Mutational analysis of a nanobody designed against an HxlR-type protein

The target was a bacterial HTH hxlR-type domain-containing protein with the sequence: MTKKLDYEYCKAAPMLEWMGNKWALVVLLKVSENEPVRFNELYRTIPAISEKVLSQVLRQLYTDGILDRQLYPDVPPRVEYSVSDFGKTLLPHVKALINWGRENFDQIMSNRQKNQN

The starting nanobody, numbered sequentially along its chain, was: QVQLVESGGGLVQAGGSLRLSCAASGRTSSIEAMGWFRQAQGKEREFVATIIWSDDSTYYTNSVKGRFTISRDDATNTVYLQMNSLKPEDTAIYYCAAIAVAGSGGGDHEFDVDYWGQGTQVTVSS

A model of the two together, with the target as the first chain:
Amino acid sequence: MTKKLDYEYCKAAPMLEWMGNKWALVVLLKVSENEPVRFNELYRTIPAISEKVLSQVLRQLYTDGILDRQLYPDVPPRVEYSVSDFGKTLLPHVKALINWGRENFDQIMSNRQKNQN
Amino acid sequence: QVQLVESGGGLVQAGGSLRLSCAASGRTSSIEAMGWFRQAQGKEREFVATIIWSDDSTYYTNSVKGRFTISRDDATNTVYLQMNSLKPEDTAIYYCAAIAVAGSGGGDHEFDVDYWGQGTQVTVSS
């Protein structure tokens, strides 16, 4: 219970909530690379993600204002996602974190293999 | 969660009329648009009509323009499809559809639809 109370008062808690999904940062970056993008177009760029998880992540990112979602009343209607002006302030930090992971992949995997029995 | 329940389907003669209803329940405040799709036997589901929640603007596929009218009742979150001058080619299962901001439905995302009804059969006899 003490650990939960510590997280409850953390001003980063809203961000940590959606980052609990392992796909959250990848989805954000894929939207930024393909915007404006429809759901199925985005889904095709992330082969391992499920439809349900992609929908949940997109909803969370839109709800927190990181993505924009726009309905166009075409025939048939379509919905497009893009990174919001607010979300653009987050992108450099996400890119820096992902780049660190890419640059250190071999070291991480080497360390993991060495520490397995 | 939004649930959609269609009604008003049935058998009708060519040239006749039918009115479909779709009642939305649950978290209906997130709805941005509602509409109708149809699927004839052996064919892909196709768009029929939509109404935009914010301004009541309406949009129709070409084959139904002038014959079908979509409308809604804001007080009951109900959408209607008035189908006049029905043809045998209009025979299909008609599905109510909703586009919602907070949607997480298992719908067919090819059409960007978040919620689907169960469908109601419309059969037009010659």

All structures and outcomes described here were computed, and none was confirmed by experiment.

In the first trial, D to V at position 112 in CDR3 rendered the binder far less sticky toward the target in the prediction. The aspartate had formed a salt bridge with target R38, lain against R78 and V79, and hydrogen-bonded to the V79 backbone. The variant could not be placed reliably, but valine can make neither polar interaction, which probably explained the loss. The starting design remained the baseline, the best design so far on which each mutation was made.

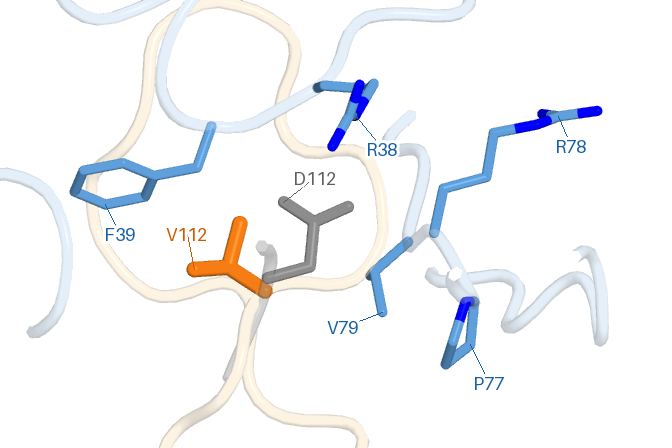
D to V at position 112, overlaid on the earlier pose near target R38, R78 and V79, with the old side chain gray, the new one orange and target residues blue. The close-ups each come from a single predicted structure, whose polar contacts are dashed; the text follows the consensus of the predictions, so the two can differ.

With A to V at position 100 and G to K at position 103, the binder was expected to grip more loosely than the baseline. In CDR3, A100 had made a backbone hydrogen bond to target R69, while G103 had grazed target S55 and R59. A lysine near an arginine may have been repelled, or either larger side chain may have crowded the loop. The variant's pose was uncertain, and the two effects could not be separated.

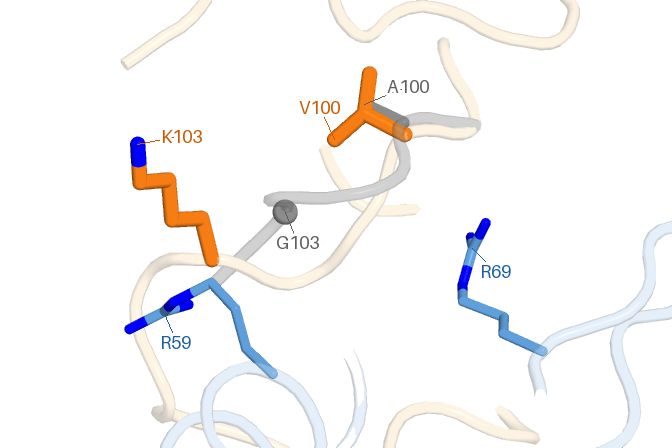
G to K at position 103 and A to V at position 100, overlaid on the earlier pose near target R59 and R69.

Versus the baseline, A to Y at position 102 with H to A at position 109 was predicted to bind worse. Binder A102 had only brushed target R59, whereas H109, also in CDR3, had rested against target F39 and E51. No dependable pose emerged, and either the added tyrosine bulk or the missing histidine ring could have been responsible.

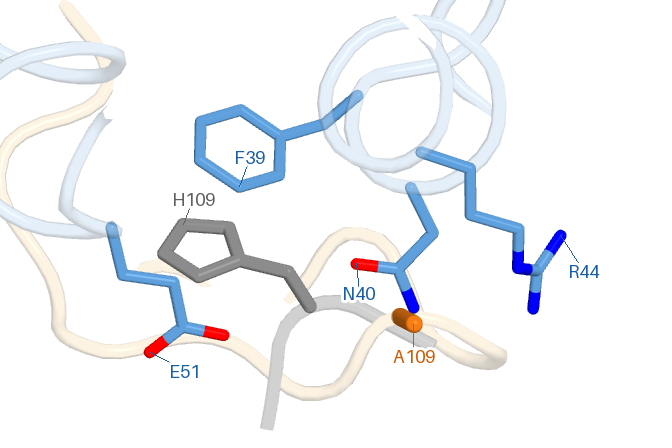
H to A at position 109, overlaid on the earlier pose near target F39, N40 and E51.

Between the baseline and a variant carrying D to L at position 112, the better predicted binder was the baseline, by a wide margin. Like valine, leucine left the complex without a trustworthy arrangement. A longer hydrophobic side chain apparently could not replace the carboxylate's bonds to target R38 and the V79 backbone.

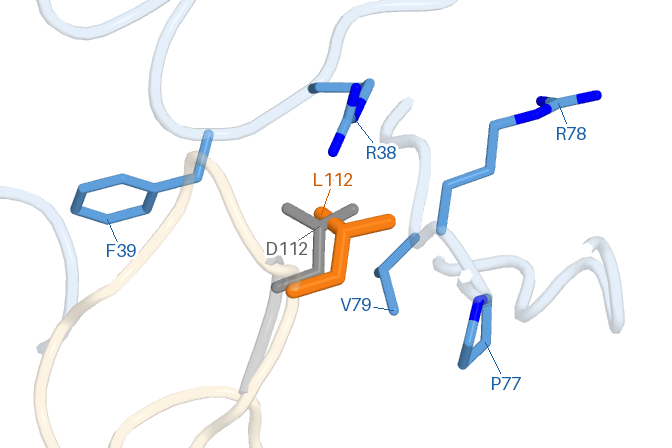
D to L at position 112, overlaid on the earlier pose near target R38, R78 and V79.

After S to N at position 104, modelled engagement was comparable to the baseline. Both small polar residues made only glancing contact with target S55 from CDR3. Binder A102 settled against target R59 without evident benefit, and the mutation was not kept.

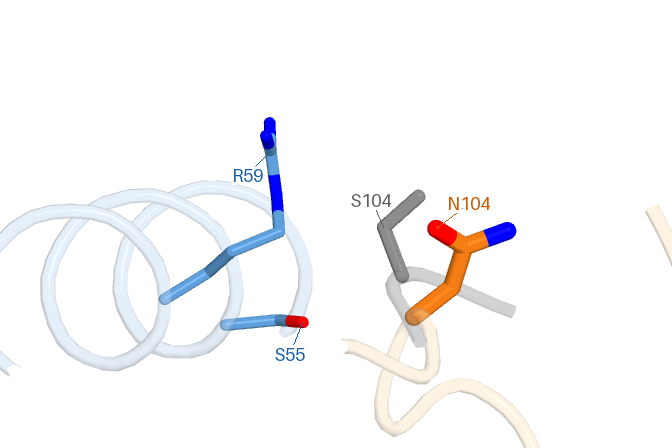
S to N at position 104, with target S55 and R59.

The mutation I to F at position 52 in CDR2 made the binder stickier in the prediction. Isoleucine had touched only target P73, whereas phenylalanine also reached L71 and P77. Its broad ring probably covered this nonpolar patch more completely, since aromatic faces pair well with prolines. The variant became the baseline.

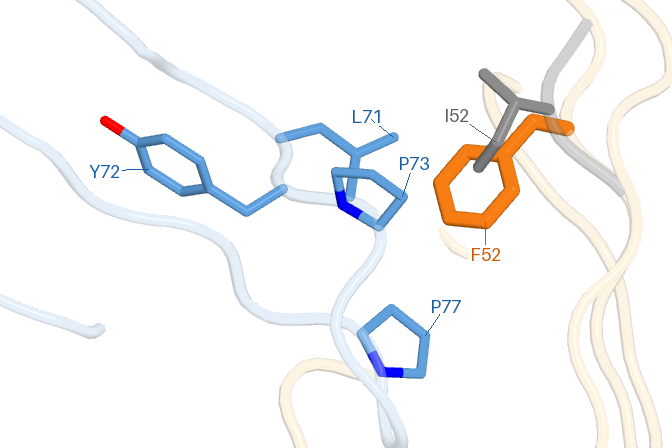
I to F at position 52, with target L71, P73 and P77.

Once Y to K at position 59 was made, the computed grip was tighter than the baseline's. Both residues lay against target P73 and V75 from CDR2, lysine presumably using its long aliphatic stem. Elsewhere, binder A102 gained a backbone hydrogen bond to target R59, but the local contacts did not explain the improvement. The lysine was carried forward.

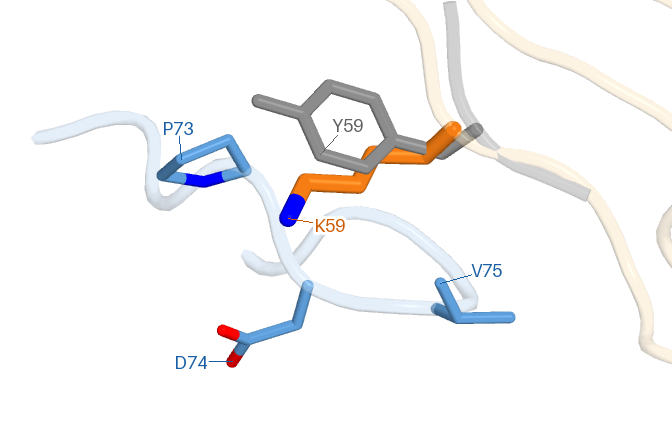
Y to K at position 59, with target P73, D74 and V75.

Against this baseline, T to Y at position 50 in CDR2 was predicted to bind worse. Tyrosine met target P77 just as threonine had, and the backbone hydrogen bond from binder A102 to target R59 disappeared. The larger ring found no new partner and may have shifted the binder.

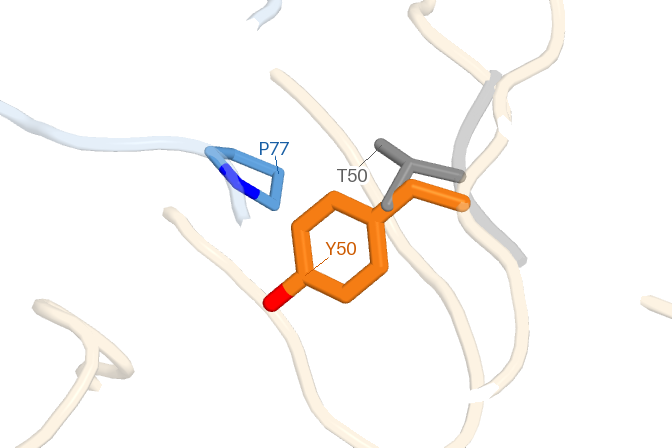
T to Y at position 50, with target P77.

When I to P at position 99 was paired with H to Q at position 109, the baseline was by far the better predicted binder. In CDR3, I99 had covered target L71 and P77, and H109 had leaned on target F39. The variant had no reliable placement. Proline could have distorted the loop and reduced its nonpolar contact, although a contribution from glutamine could not be excluded.

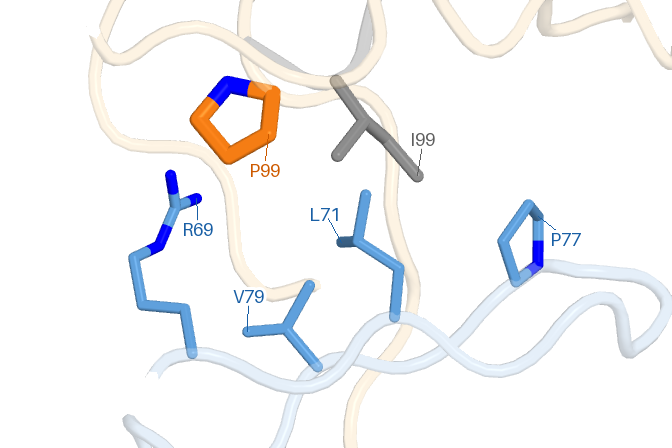
I to P at position 99, with target R69, L71, P77 and V79.

With F to W at position 52 and I to L at position 99, modelled engagement fell far below the baseline. Both original residues had contacted target L71 and P77, with binder F52 also reaching target P73. Although the replacements were hydrophobic too, the pose became uncertain. This suggested that shape mattered at the shared patch, without showing which mutation fitted poorly.

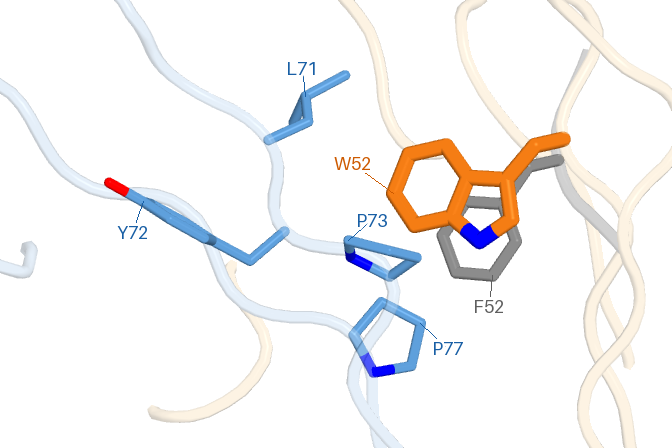
F to W at position 52, with target L71, P73 and P77.

The mutation H to V at position 109 left predicted stickiness about the same. Contact with target F39 gave way to a backbone hydrogen bond to target N40. Histidine was retained but appeared replaceable, hinting that the earlier losses involving this position may have arisen from the accompanying mutations.

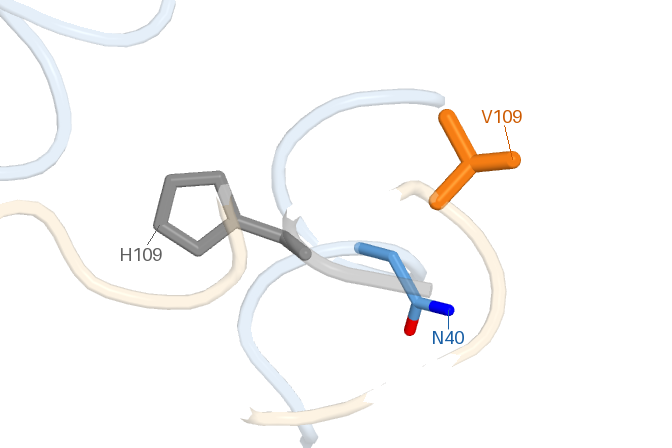
H to V at position 109 near target N40, with the old binder overlaid on the new pose.

With E to N at position 110 in CDR3, the binder was expected to grip about as tightly as the baseline. Glutamate had skimmed target R38 and N40, while asparagine made a backbone hydrogen bond to the former and a hydrogen bond to the latter. Loss of the bond between binder A102 and target R59 may have offset these gains, and the baseline stood.

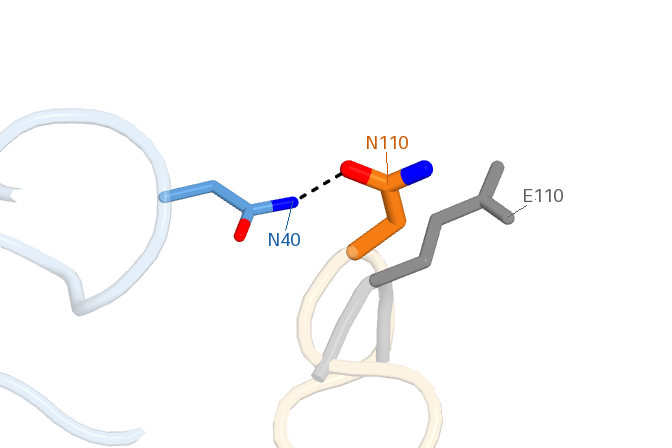
E to N at position 110, with target N40.

Versus the baseline, E to Q at position 32 with G to D at position 105 was predicted to bind better. In CDR1, glutamine kept the contact with target L71 but gave up the salt bridge to R69. In CDR3, aspartate formed a salt bridge with target R59 where glycine had had no stable partner. Binder V101 gained a backbone hydrogen bond to target R69, A102 met target Y62, and H109 hydrogen-bonded to target S55. Meanwhile, binder A102 and S104 lost their backbone hydrogen bonds to target R59 and S55, respectively, and D112 parted from target R78. The new charge pair plausibly reseated the loop, but neither mutation was tested alone. Both entered the baseline.

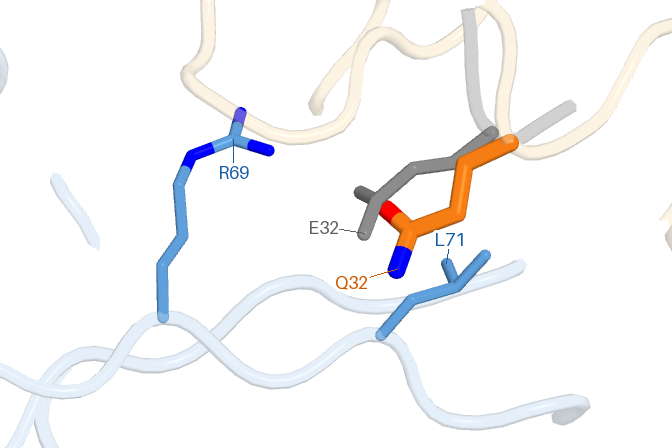
E to Q at position 32, with target R69 and L71.

Of the baseline and a variant with S to E at position 104, the prediction strongly preferred the baseline. Serine had lightly touched target S55 and R59, whereas glutamate lay against target K52. Binder D112 regained target R78, but the D105 salt bridge, the V101 backbone bond and the A102 contact with target Y62 all vanished. Since asparagine had been tolerated in the starting design, a longer, charged neighbor of D105 probably unsettled the loop.

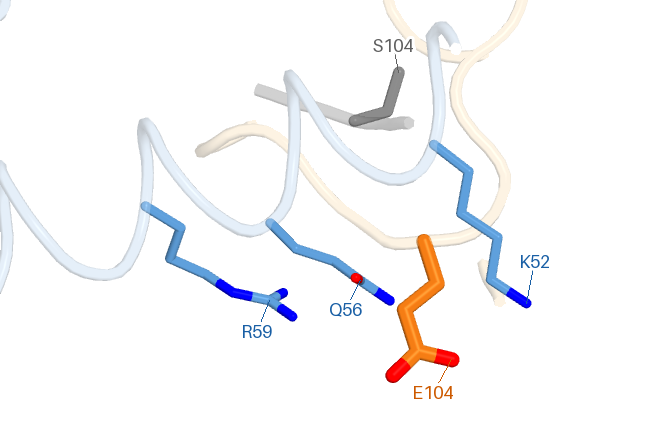
S to E at position 104 near target K52, Q56 and R59, with the old binder overlaid on the new pose.

The reversion K to Y at position 59 reduced modelled engagement relative to the baseline. Contacts with target P73 and V75 persisted, but binder F52 no longer reached target P77. Lysine was thus preferred in two backgrounds and was kept, perhaps because its flexibility better accommodated the nearby ring.

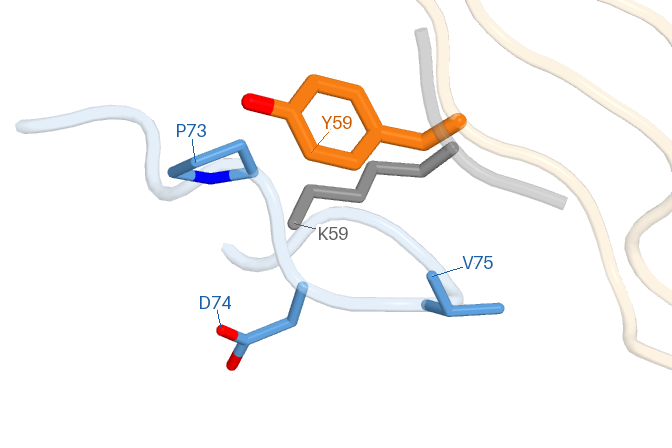
K to Y at position 59, with target P73, D74 and V75.

The mutation E to Q at position 110 made the binder no more or less sticky in the prediction and was not adopted. The backbone hydrogen bond to target R38 was replaced by a faint contact with target N40. As with asparagine, the negative charge seemed dispensable here.

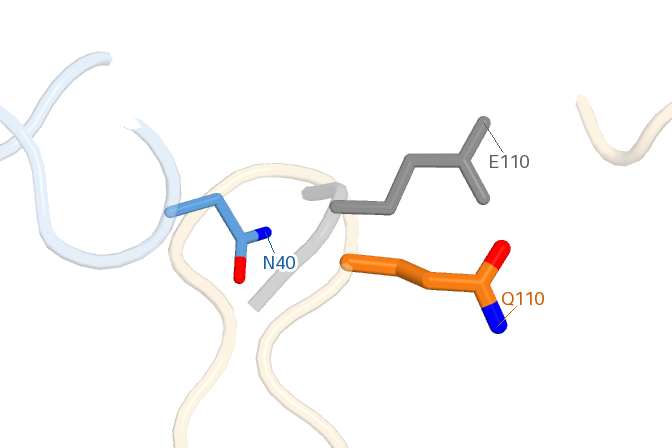
E to Q at position 110, with target N40.

The best design carried E to Q at position 32, I to F at position 52, Y to K at position 59 and G to D at position 105. It was predicted to bind far better than the starting nanobody, with moderate confidence in its interface.

Its sequence was: QVQLVESGGGLVQAGGSLRLSCAASGRTSSIQAMGWFRQAQGKEREFVATIFWSDDSTKYTNSVKGRFTISRDDATNTVYLQMNSLKPEDTAIYYCAAIAVAGSDGGDHEFDVDYWGQGTQVTVSS

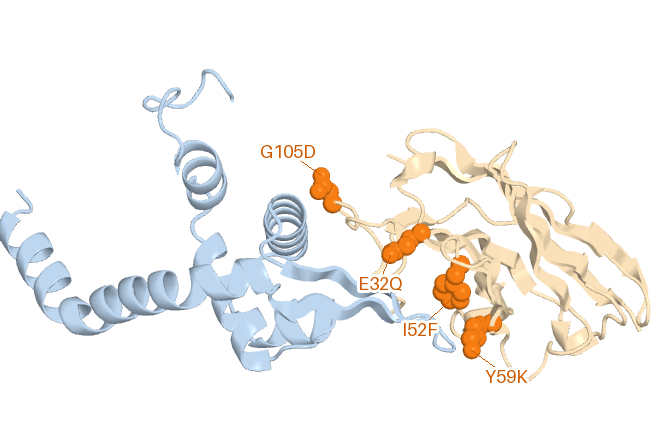
The final complex, with the target pale blue, the binder pale orange and the side chains that differ from the start as orange spheres.

Overall, the predictions favored a binder that covered the nonpolar target surface from L71 to P77 with closely fitting side chains. Framework F47 and CDR residues Q32, T50, F52, K59 and I99 supplied this cover, with phenylalanine preferred to isoleucine at 52, and compact threonine at 50 and flexible lysine at 59 each preferred to tyrosine. They also favored carboxylates facing the target's arginines. The clearest case was binder D112 at target R38, while D105 at target R59 was introduced only in a pair and D114 at target R69 was never varied. Binder positions 100 to 102 added backbone bonds to target R69 and small nonpolar groups against Y62, and positions 109 and 110 allowed some variation. The predictions disfavored hydrophobic residues at 112 and glutamate at 104, along with the paired mutations that added bulk at 100, 102 or 103 or replaced I99.